Side-chain replacements in a minibinder against uracil-DNA glycosylase

The target was uracil-DNA glycosylase from Paenibacillus.

Target sequence: MSQTQQQIREFVAGVQAYVSPVNVINPWRDYVAGYDIGPEAVKIRCEHLVRYLEPRMSKARYIFIAEAVGYQGARFSGVPLTSERMVTGNHSLVNHQMIFAGDPGVRTSLANIAKPNRSQALYGFAEPTASIIWGEVLSSSRWKPTDFIFWNIYPFHPYQSAENRMTNRTPTLAELEDGVVFARQLMQLNPDAQIVAIGRKSADTLSSHLIKNHHVPHPANGRAVQFQKAVRSII

Starting binder: MTKKEFREERDAILKDIYLSLSYALVSVNALIMNSKENGLPAEEYEAIQRVLNAAANDVNTLGFLKKKRDKAED

All structures and binding outcomes here were computed rather than measured.

1. The first variant changed binder Glu37 to Asn in helix 1 and Thr61 to Val in helix 2. Glu37 had hydrogen-bonded to target Thr170, while Thr61 had bonded to target Arg85 and Ser119 and rested on Tyr123. Predicted affinity decreased sharply relative to the parent, the best design so far. No reliable complex emerged, so neither replacement could be singled out, and the starting design was kept.

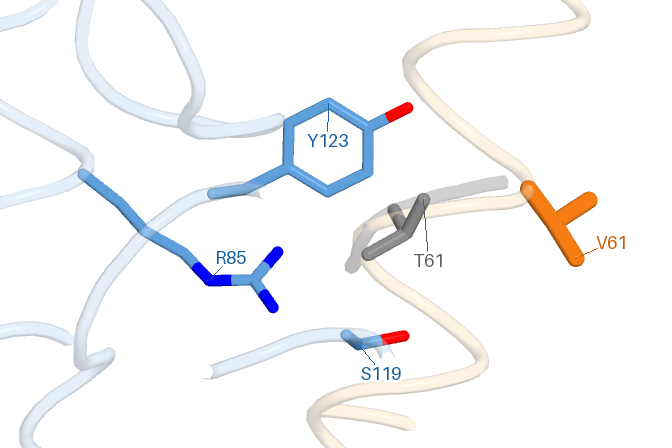
Thr61 to Val, overlaid on the parent's pose near target Arg85, Ser119 and Tyr123, with the old side chain gray, the new one orange and target residues blue. The close-ups each come from a single predicted structure, whose polar contacts are dashed; the description keeps to bonds found in a majority of the models.

2. Binder Ala30 to Tyr was paired with Asp58 to Ile. Ala30 had grazed target Ala220 and Asn221, and Asp58 had hydrogen-bonded to target Ser119. The predicted binding outlook was strongly negative. The binder could not be placed with confidence. A large ring may have crowded the target loop, or the missing carboxylate may have mattered.

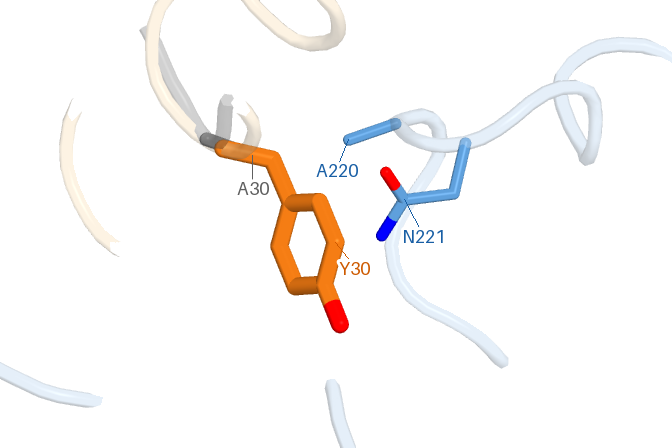
Ala30 to Tyr, overlaid on the parent's pose beside target Ala220 and Asn221.

3. The next variant combined binder Tyr23 to His with Glu37 to Val. Tyr23 had lain against target Ile132, Pro219 and Ala224 and hydrogen-bonded to Gln228; Glu37 had engaged target Thr170. This form was predicted to perform far worse than the parent. Neither new residue held a steady contact, and binder Val26 lost target Ile132. The smaller, polar histidine was probably a poor match for a largely nonpolar patch.

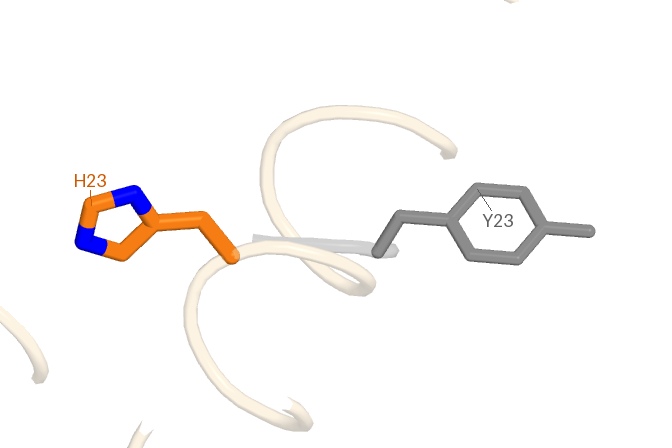
Tyr23 to His, with the parent overlaid on the new pose and no target residue near enough to draw.

4. Binder Lys36 to Val accompanied Lys67 to Gln. Lys36 had only brushed target Gln160 and Asn164, while Lys67 had hydrogen-bonded to the backbone of target Ser92. With these replacements, predicted affinity rose. Val36 packed against Gln160, Gln67 kept the backbone bond and added packing on Ser92, and binder Met33 traded target Asn168 for Thr170. Shorter, uncharged side chains may have settled more closely at these two ends of the interface. This variant became the parent.

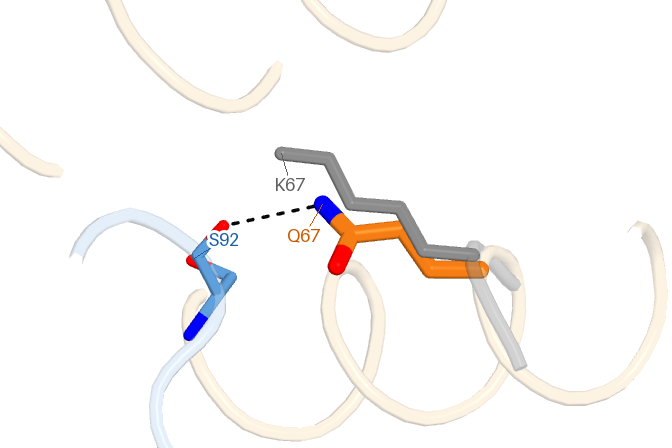
Lys67 to Gln beside target Ser92.

5. In helix 1, binder Lys15 was changed to Gln and Val26 to Lys. Lys15 had leaned on target Leu93, and Val26 had nestled among target Pro128, Thr129, Ile132, Pro219 and Ala220. Computed affinity decreased greatly relative to the parent. No dependable pose was found. Placing a long, charged side chain in the mostly nonpolar site of Val26 was the likelier cause.

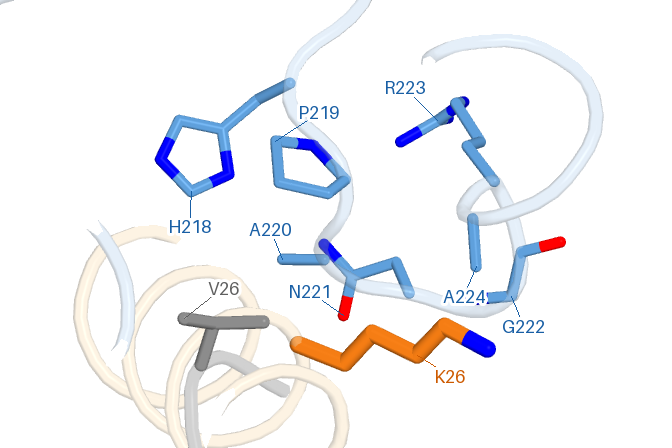
Val26 to Lys, overlaid on the parent's pose beside the target stretch from His218 to Ala224.

6. Binder Val26 to Phe, at the same site, was joined by Asn60 to Gln. Asn60 had hydrogen-bonded to target Arg85, His91 and Ser92. The modelled binding outlook was markedly unfavorable. Phe26 reached target His218 but left Pro128, and Gln60 kept the bonds to His91 and Ser92 while merely packing against Arg85. Some contacts formed elsewhere, but binder Leu19 lost target Leu93 and Phe64 lost target Ser92. The two larger side chains may have disturbed the seating of the helices.

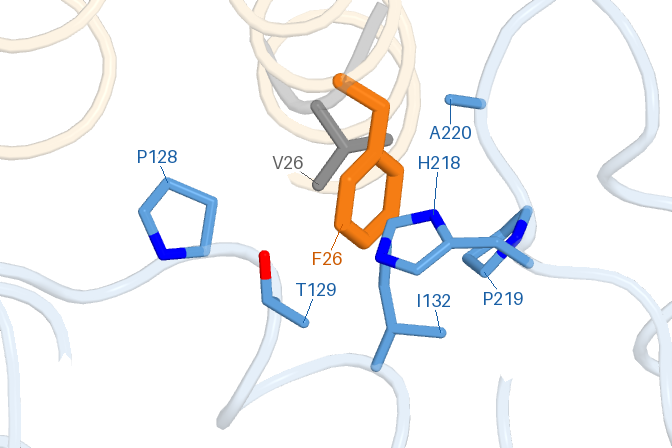
Val26 to Phe among target Pro128, Thr129, Ile132, His218, Pro219 and Ala220.

7. This variant carried binder Leu19 to Gln and Phe64 to Leu. Leu19 had touched target Leu93, and Phe64 had covered target Gly89, Asn90 and Ser92. It was expected to bind much less well than the parent. The pose shifted: Gln19 found no steady partner, Leu64 lay on target Asn90 and Tyr123, and binder Lys15 and Tyr18 lost target Leu93 and His91, respectively. New bonds to target Gln120 and Gln160 apparently could not offset the weakened hold on this loop.

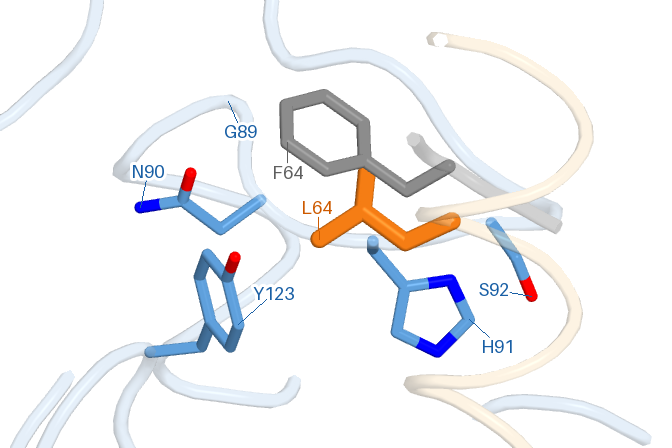
Phe64 to Leu near target Gly89, Asn90, His91, Ser92 and Tyr123.

8. Binder Leu19 to Val was tested with Tyr23 to Asp. Leu19 had met target Leu93, and Tyr23 had spanned target Ile132, Pro219, Ala224 and Gln228. Predicted affinity fell steeply. The resulting pose was uncertain. Both replacements removed nonpolar surface, and aspartate probably brought a charge to a patch ill suited to it.

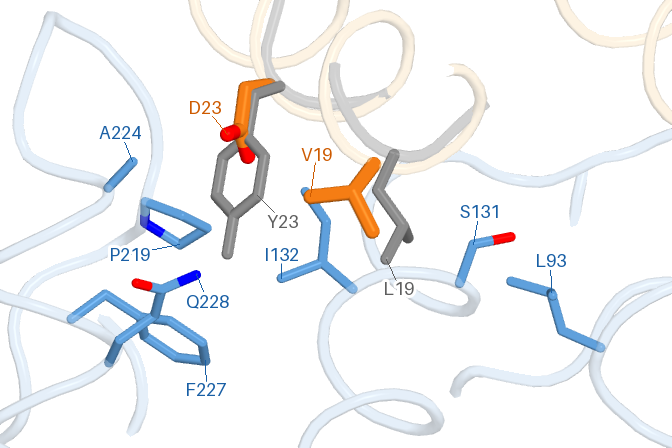
Tyr23 to Asp and Leu19 to Val, overlaid on the parent's pose near target Leu93, Ile132, Pro219, Ala224 and Gln228.

9. Binder Tyr23 to Met and Glu37 to Leu replaced the hydrogen-bonding partners of target Gln228 and Thr170, respectively. Predicted affinity roughly matched that of the parent. Met23 still packed against target Ile132 and Ala224, though not Pro219, and Leu37 made no lasting contact. Both hydrogen bonds therefore seemed dispensable, and nonpolar bulk at position 23 plausibly supplied what histidine and aspartate had not. The parent was retained.

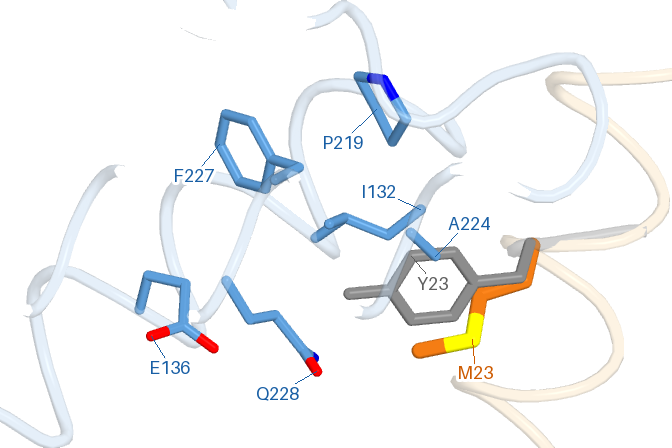
Tyr23 to Met near target Ile132, Pro219, Ala224 and Gln228.

10. Binder Met33 to Ile came with Asp58 to Ser. Met33 had lain along target Arg169 and Thr170, whereas Asp58 only skimmed target Ser119 in this parent. The computed outlook for binding was decidedly poor. No trustworthy complex formed. Branched isoleucine may have lacked the reach of methionine, although the contacts did not settle the cause.

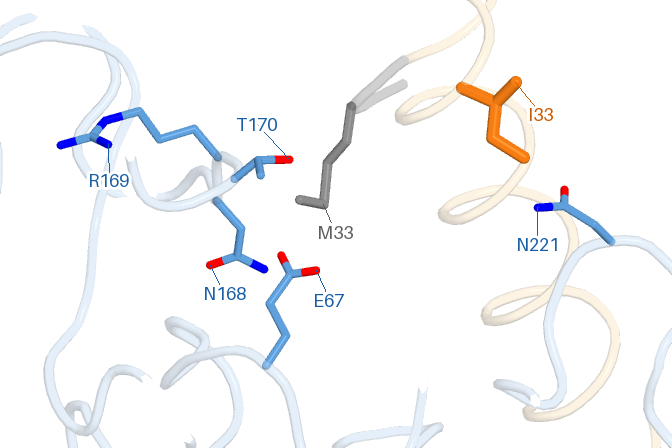
Met33 to Ile, overlaid on the parent's pose near target Asn168, Arg169 and Thr170.

11. In helix 2, binder Ala54 was changed to Leu and Phe64 to Val. Ala54 had scarcely met target Asn117, and Phe64 had rested on target Gly89, Asn90 and Ser92. This form performed far below the parent in the prediction. Its placement was unreliable. Valine probably could not cover the loop as the ring had, and added bulk at position 54 may also have interfered.

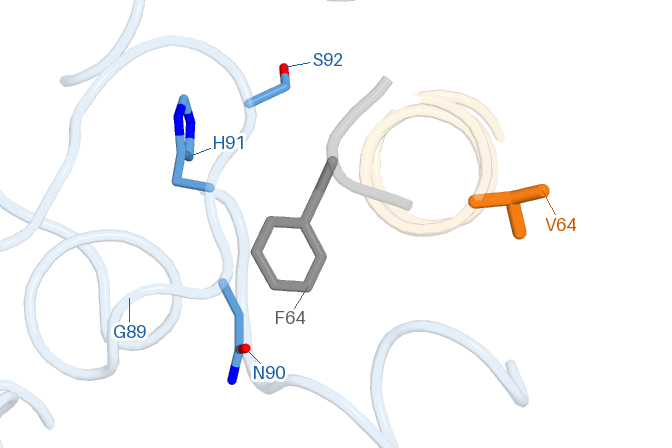
Phe64 to Val, overlaid on the parent's pose beside target Gly89, Asn90, His91 and Ser92.

12. Binder Tyr18 to Ser was combined with Gln67 to Met. Tyr18 had packed against target His91, Leu93 and Ser131, hydrogen-bonding to His91 and Ser131, and Gln67 had bonded to the backbone of target Ser92. Expected affinity dropped substantially. Neither new residue engaged the target steadily, and binder Leu19 and Phe64 lost target Leu93 and Ser92, respectively. Serine was presumably too short to stand in for tyrosine, and methionine offered the backbone no hydrogen-bond donor.

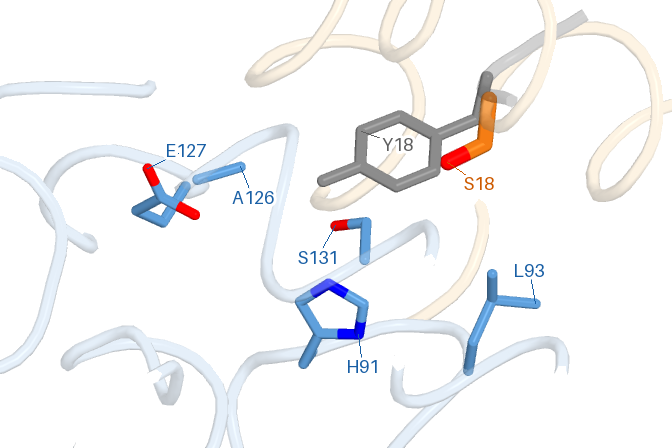
Tyr18 to Ser near target His91, Leu93 and Ser131.

13. Binder Tyr18 to Trp was paired with Asp58 to Ala. Tyr18 had bridged target His91 and Ser131, while Asp58 had been at the edge of target Ser119. Modelled affinity was greatly decreased relative to the parent. No convincing pose appeared. Tryptophan is wider than tyrosine and lacks its hydroxyl, so aromatic character alone may not have sufficed, though the loss of Asp58 could equally have contributed.

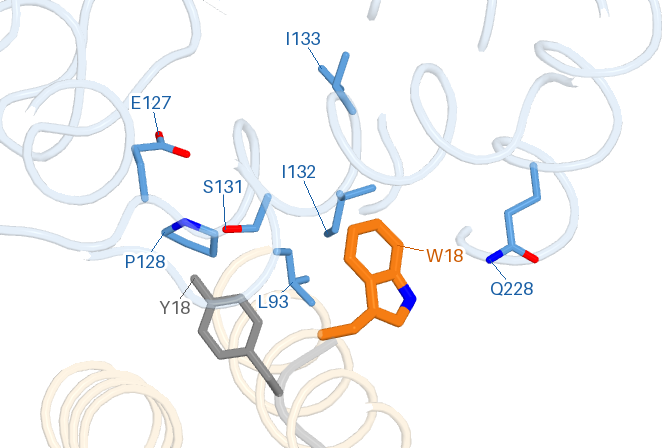
Tyr18 to Trp, overlaid on the parent's pose near target Leu93, Pro128, Ser131 and Ile132.

14. Binder Val26 to Leu accompanied Ile32 to Phe. Val26 had sat between the target helix bearing Ile132 and the loop bearing Pro219, and Ile32 had lightly touched target Gln160. The predicted binding outlook was strongly negative. The complex could not be modelled reliably. Together with the lysine and phenylalanine variants, this suggested little spare room at position 26, although each had carried a second replacement.

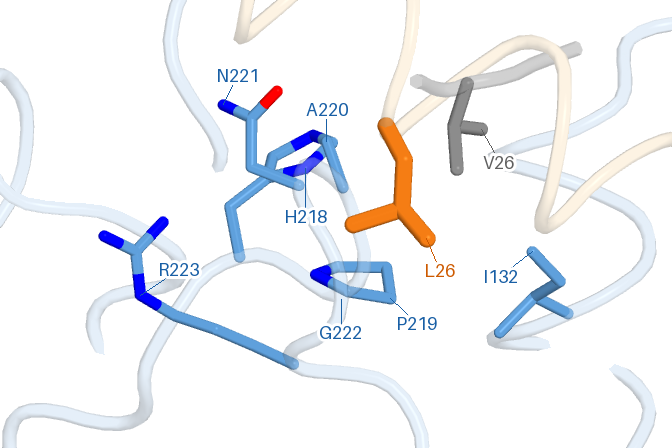
Val26 to Leu, overlaid on the parent's pose near target Ile132, His218, Pro219 and Ala220.

15. Binder Asn60 to Asp was made alongside Thr61 to Val. Asn60 had hydrogen-bonded to target Arg85, His91 and Ser92; Thr61 had bonded to target Arg85 and Ser119 and touched Tyr123. This form was predicted to perform better than the parent. Asp60 formed a salt bridge with Arg85 and kept its bonds to Ser92, while Val61 gave up the hydrogen bonds but stayed on Tyr123. Binder Phe64 gained target His91, and Asn53 bonded to target Gln120. Val61 had also been present in the first variant, so its effect seemed to depend on context: here the charge pair may have compensated for its lost bond to Arg85. Both replacements were carried forward.

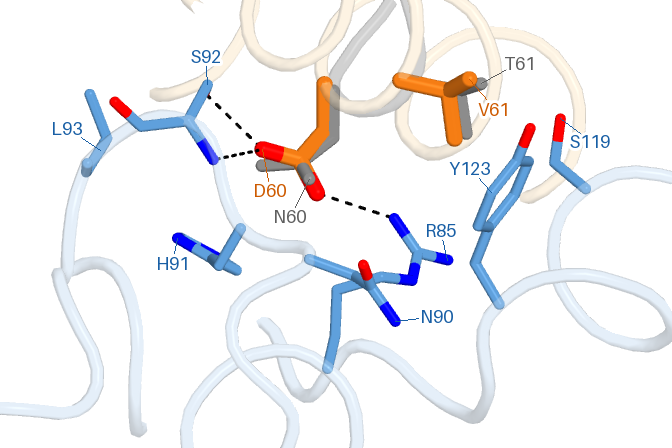
Asn60 to Asp and Thr61 to Val near target Arg85, His91, Ser92, Ser119 and Tyr123.

16. Binder Tyr18 to Gln was tested with Val36 to Ala. Tyr18 had contacted target His91, Leu93 and Ser131, and Val36 had pressed against target Gln160. With this pair, computed affinity fell a long way. The binder found no well-defined position. Glutamine could form hydrogen bonds but probably lacked the packing surface of the ring, and alanine offered Gln160 less than valine had.

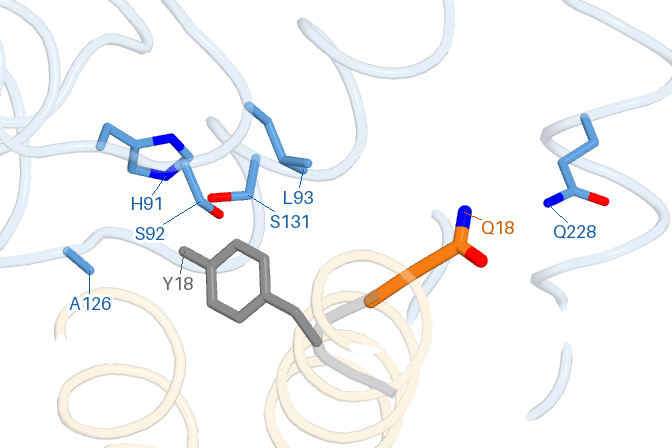
Tyr18 to Gln, overlaid on the parent's pose near target His91, Leu93 and Ser131.

17. In helix 2, binder Asn53 was changed to Gln and Asn57 to Asp. Both asparagines had hydrogen-bonded to target Gln120, and Asn57 also to target Arg85. Predicted affinity increased relative to the parent. Gln53 reached over to target Gln72, while Asp57 formed a salt bridge with Arg85 and bonded to target Asn117 and Gln120. Binder Val61 added packing on target Ser119. Another carboxylate beside the arginine was a plausible source of the gain, though its share could not be separated from that of Gln53. Both replacements were kept.

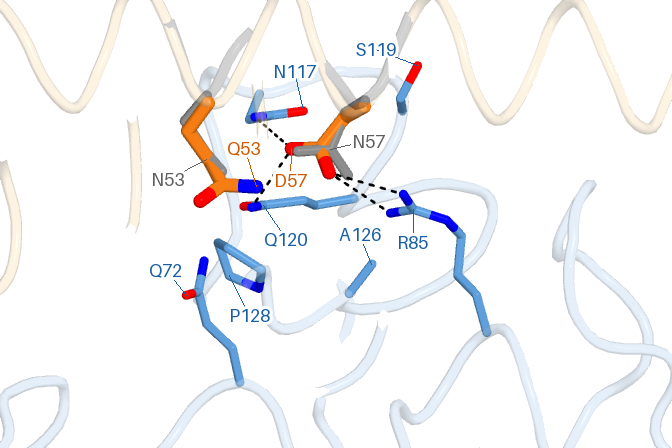
Asn57 to Asp and Asn53 to Gln near target Gln72, Arg85, Asn117 and Gln120.

Variant 17 was the best design overall and was predicted to bind far better than the starting binder, with a confidently modelled interface. It carried Lys36 to Val, Asn53 to Gln, Asn57 to Asp, Asn60 to Asp, Thr61 to Val and Lys67 to Gln.

Final binder: MTKKEFREERDAILKDIYLSLSYALVSVNALIMNSVENGLPAEEYEAIQRVLQAAADDVDVLGFLKQKRDKAED

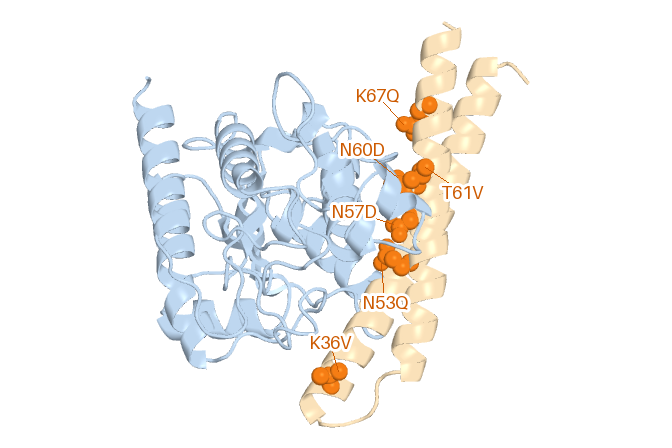
The whole final complex, with the target pale blue, the binder pale orange and side chains that differ from the start as orange spheres.

Because replacements always came in pairs, preferences at single positions remained inferences. On binder helix 1, the predictions favored Tyr18 against target His91 and Ser131, Leu19 on target Leu93, a sizeable, largely nonpolar residue such as Tyr or Met at 23 over target Ile132, and compact Val26 between target Pro128 and Pro219. Met33 and Val36 suited the far end of that helix, where the hydrogen bonding of Glu37 appeared optional.

On binder helix 2, the predictions favored aspartates at 57 and 60 around target Arg85, accompanied by Gln53 and Val61. They also favored an aromatic ring at 64 over the target loop bearing Asn90, and a hydrogen-bond donor such as Gln at 67 for the backbone of target Ser92. They disfavored variants that enlarged Val26, put His or Asp at 23, shrank Phe64, or replaced Tyr18, Leu19 or Asp58, although the slight contact made by Asp58 did little to explain its apparent importance.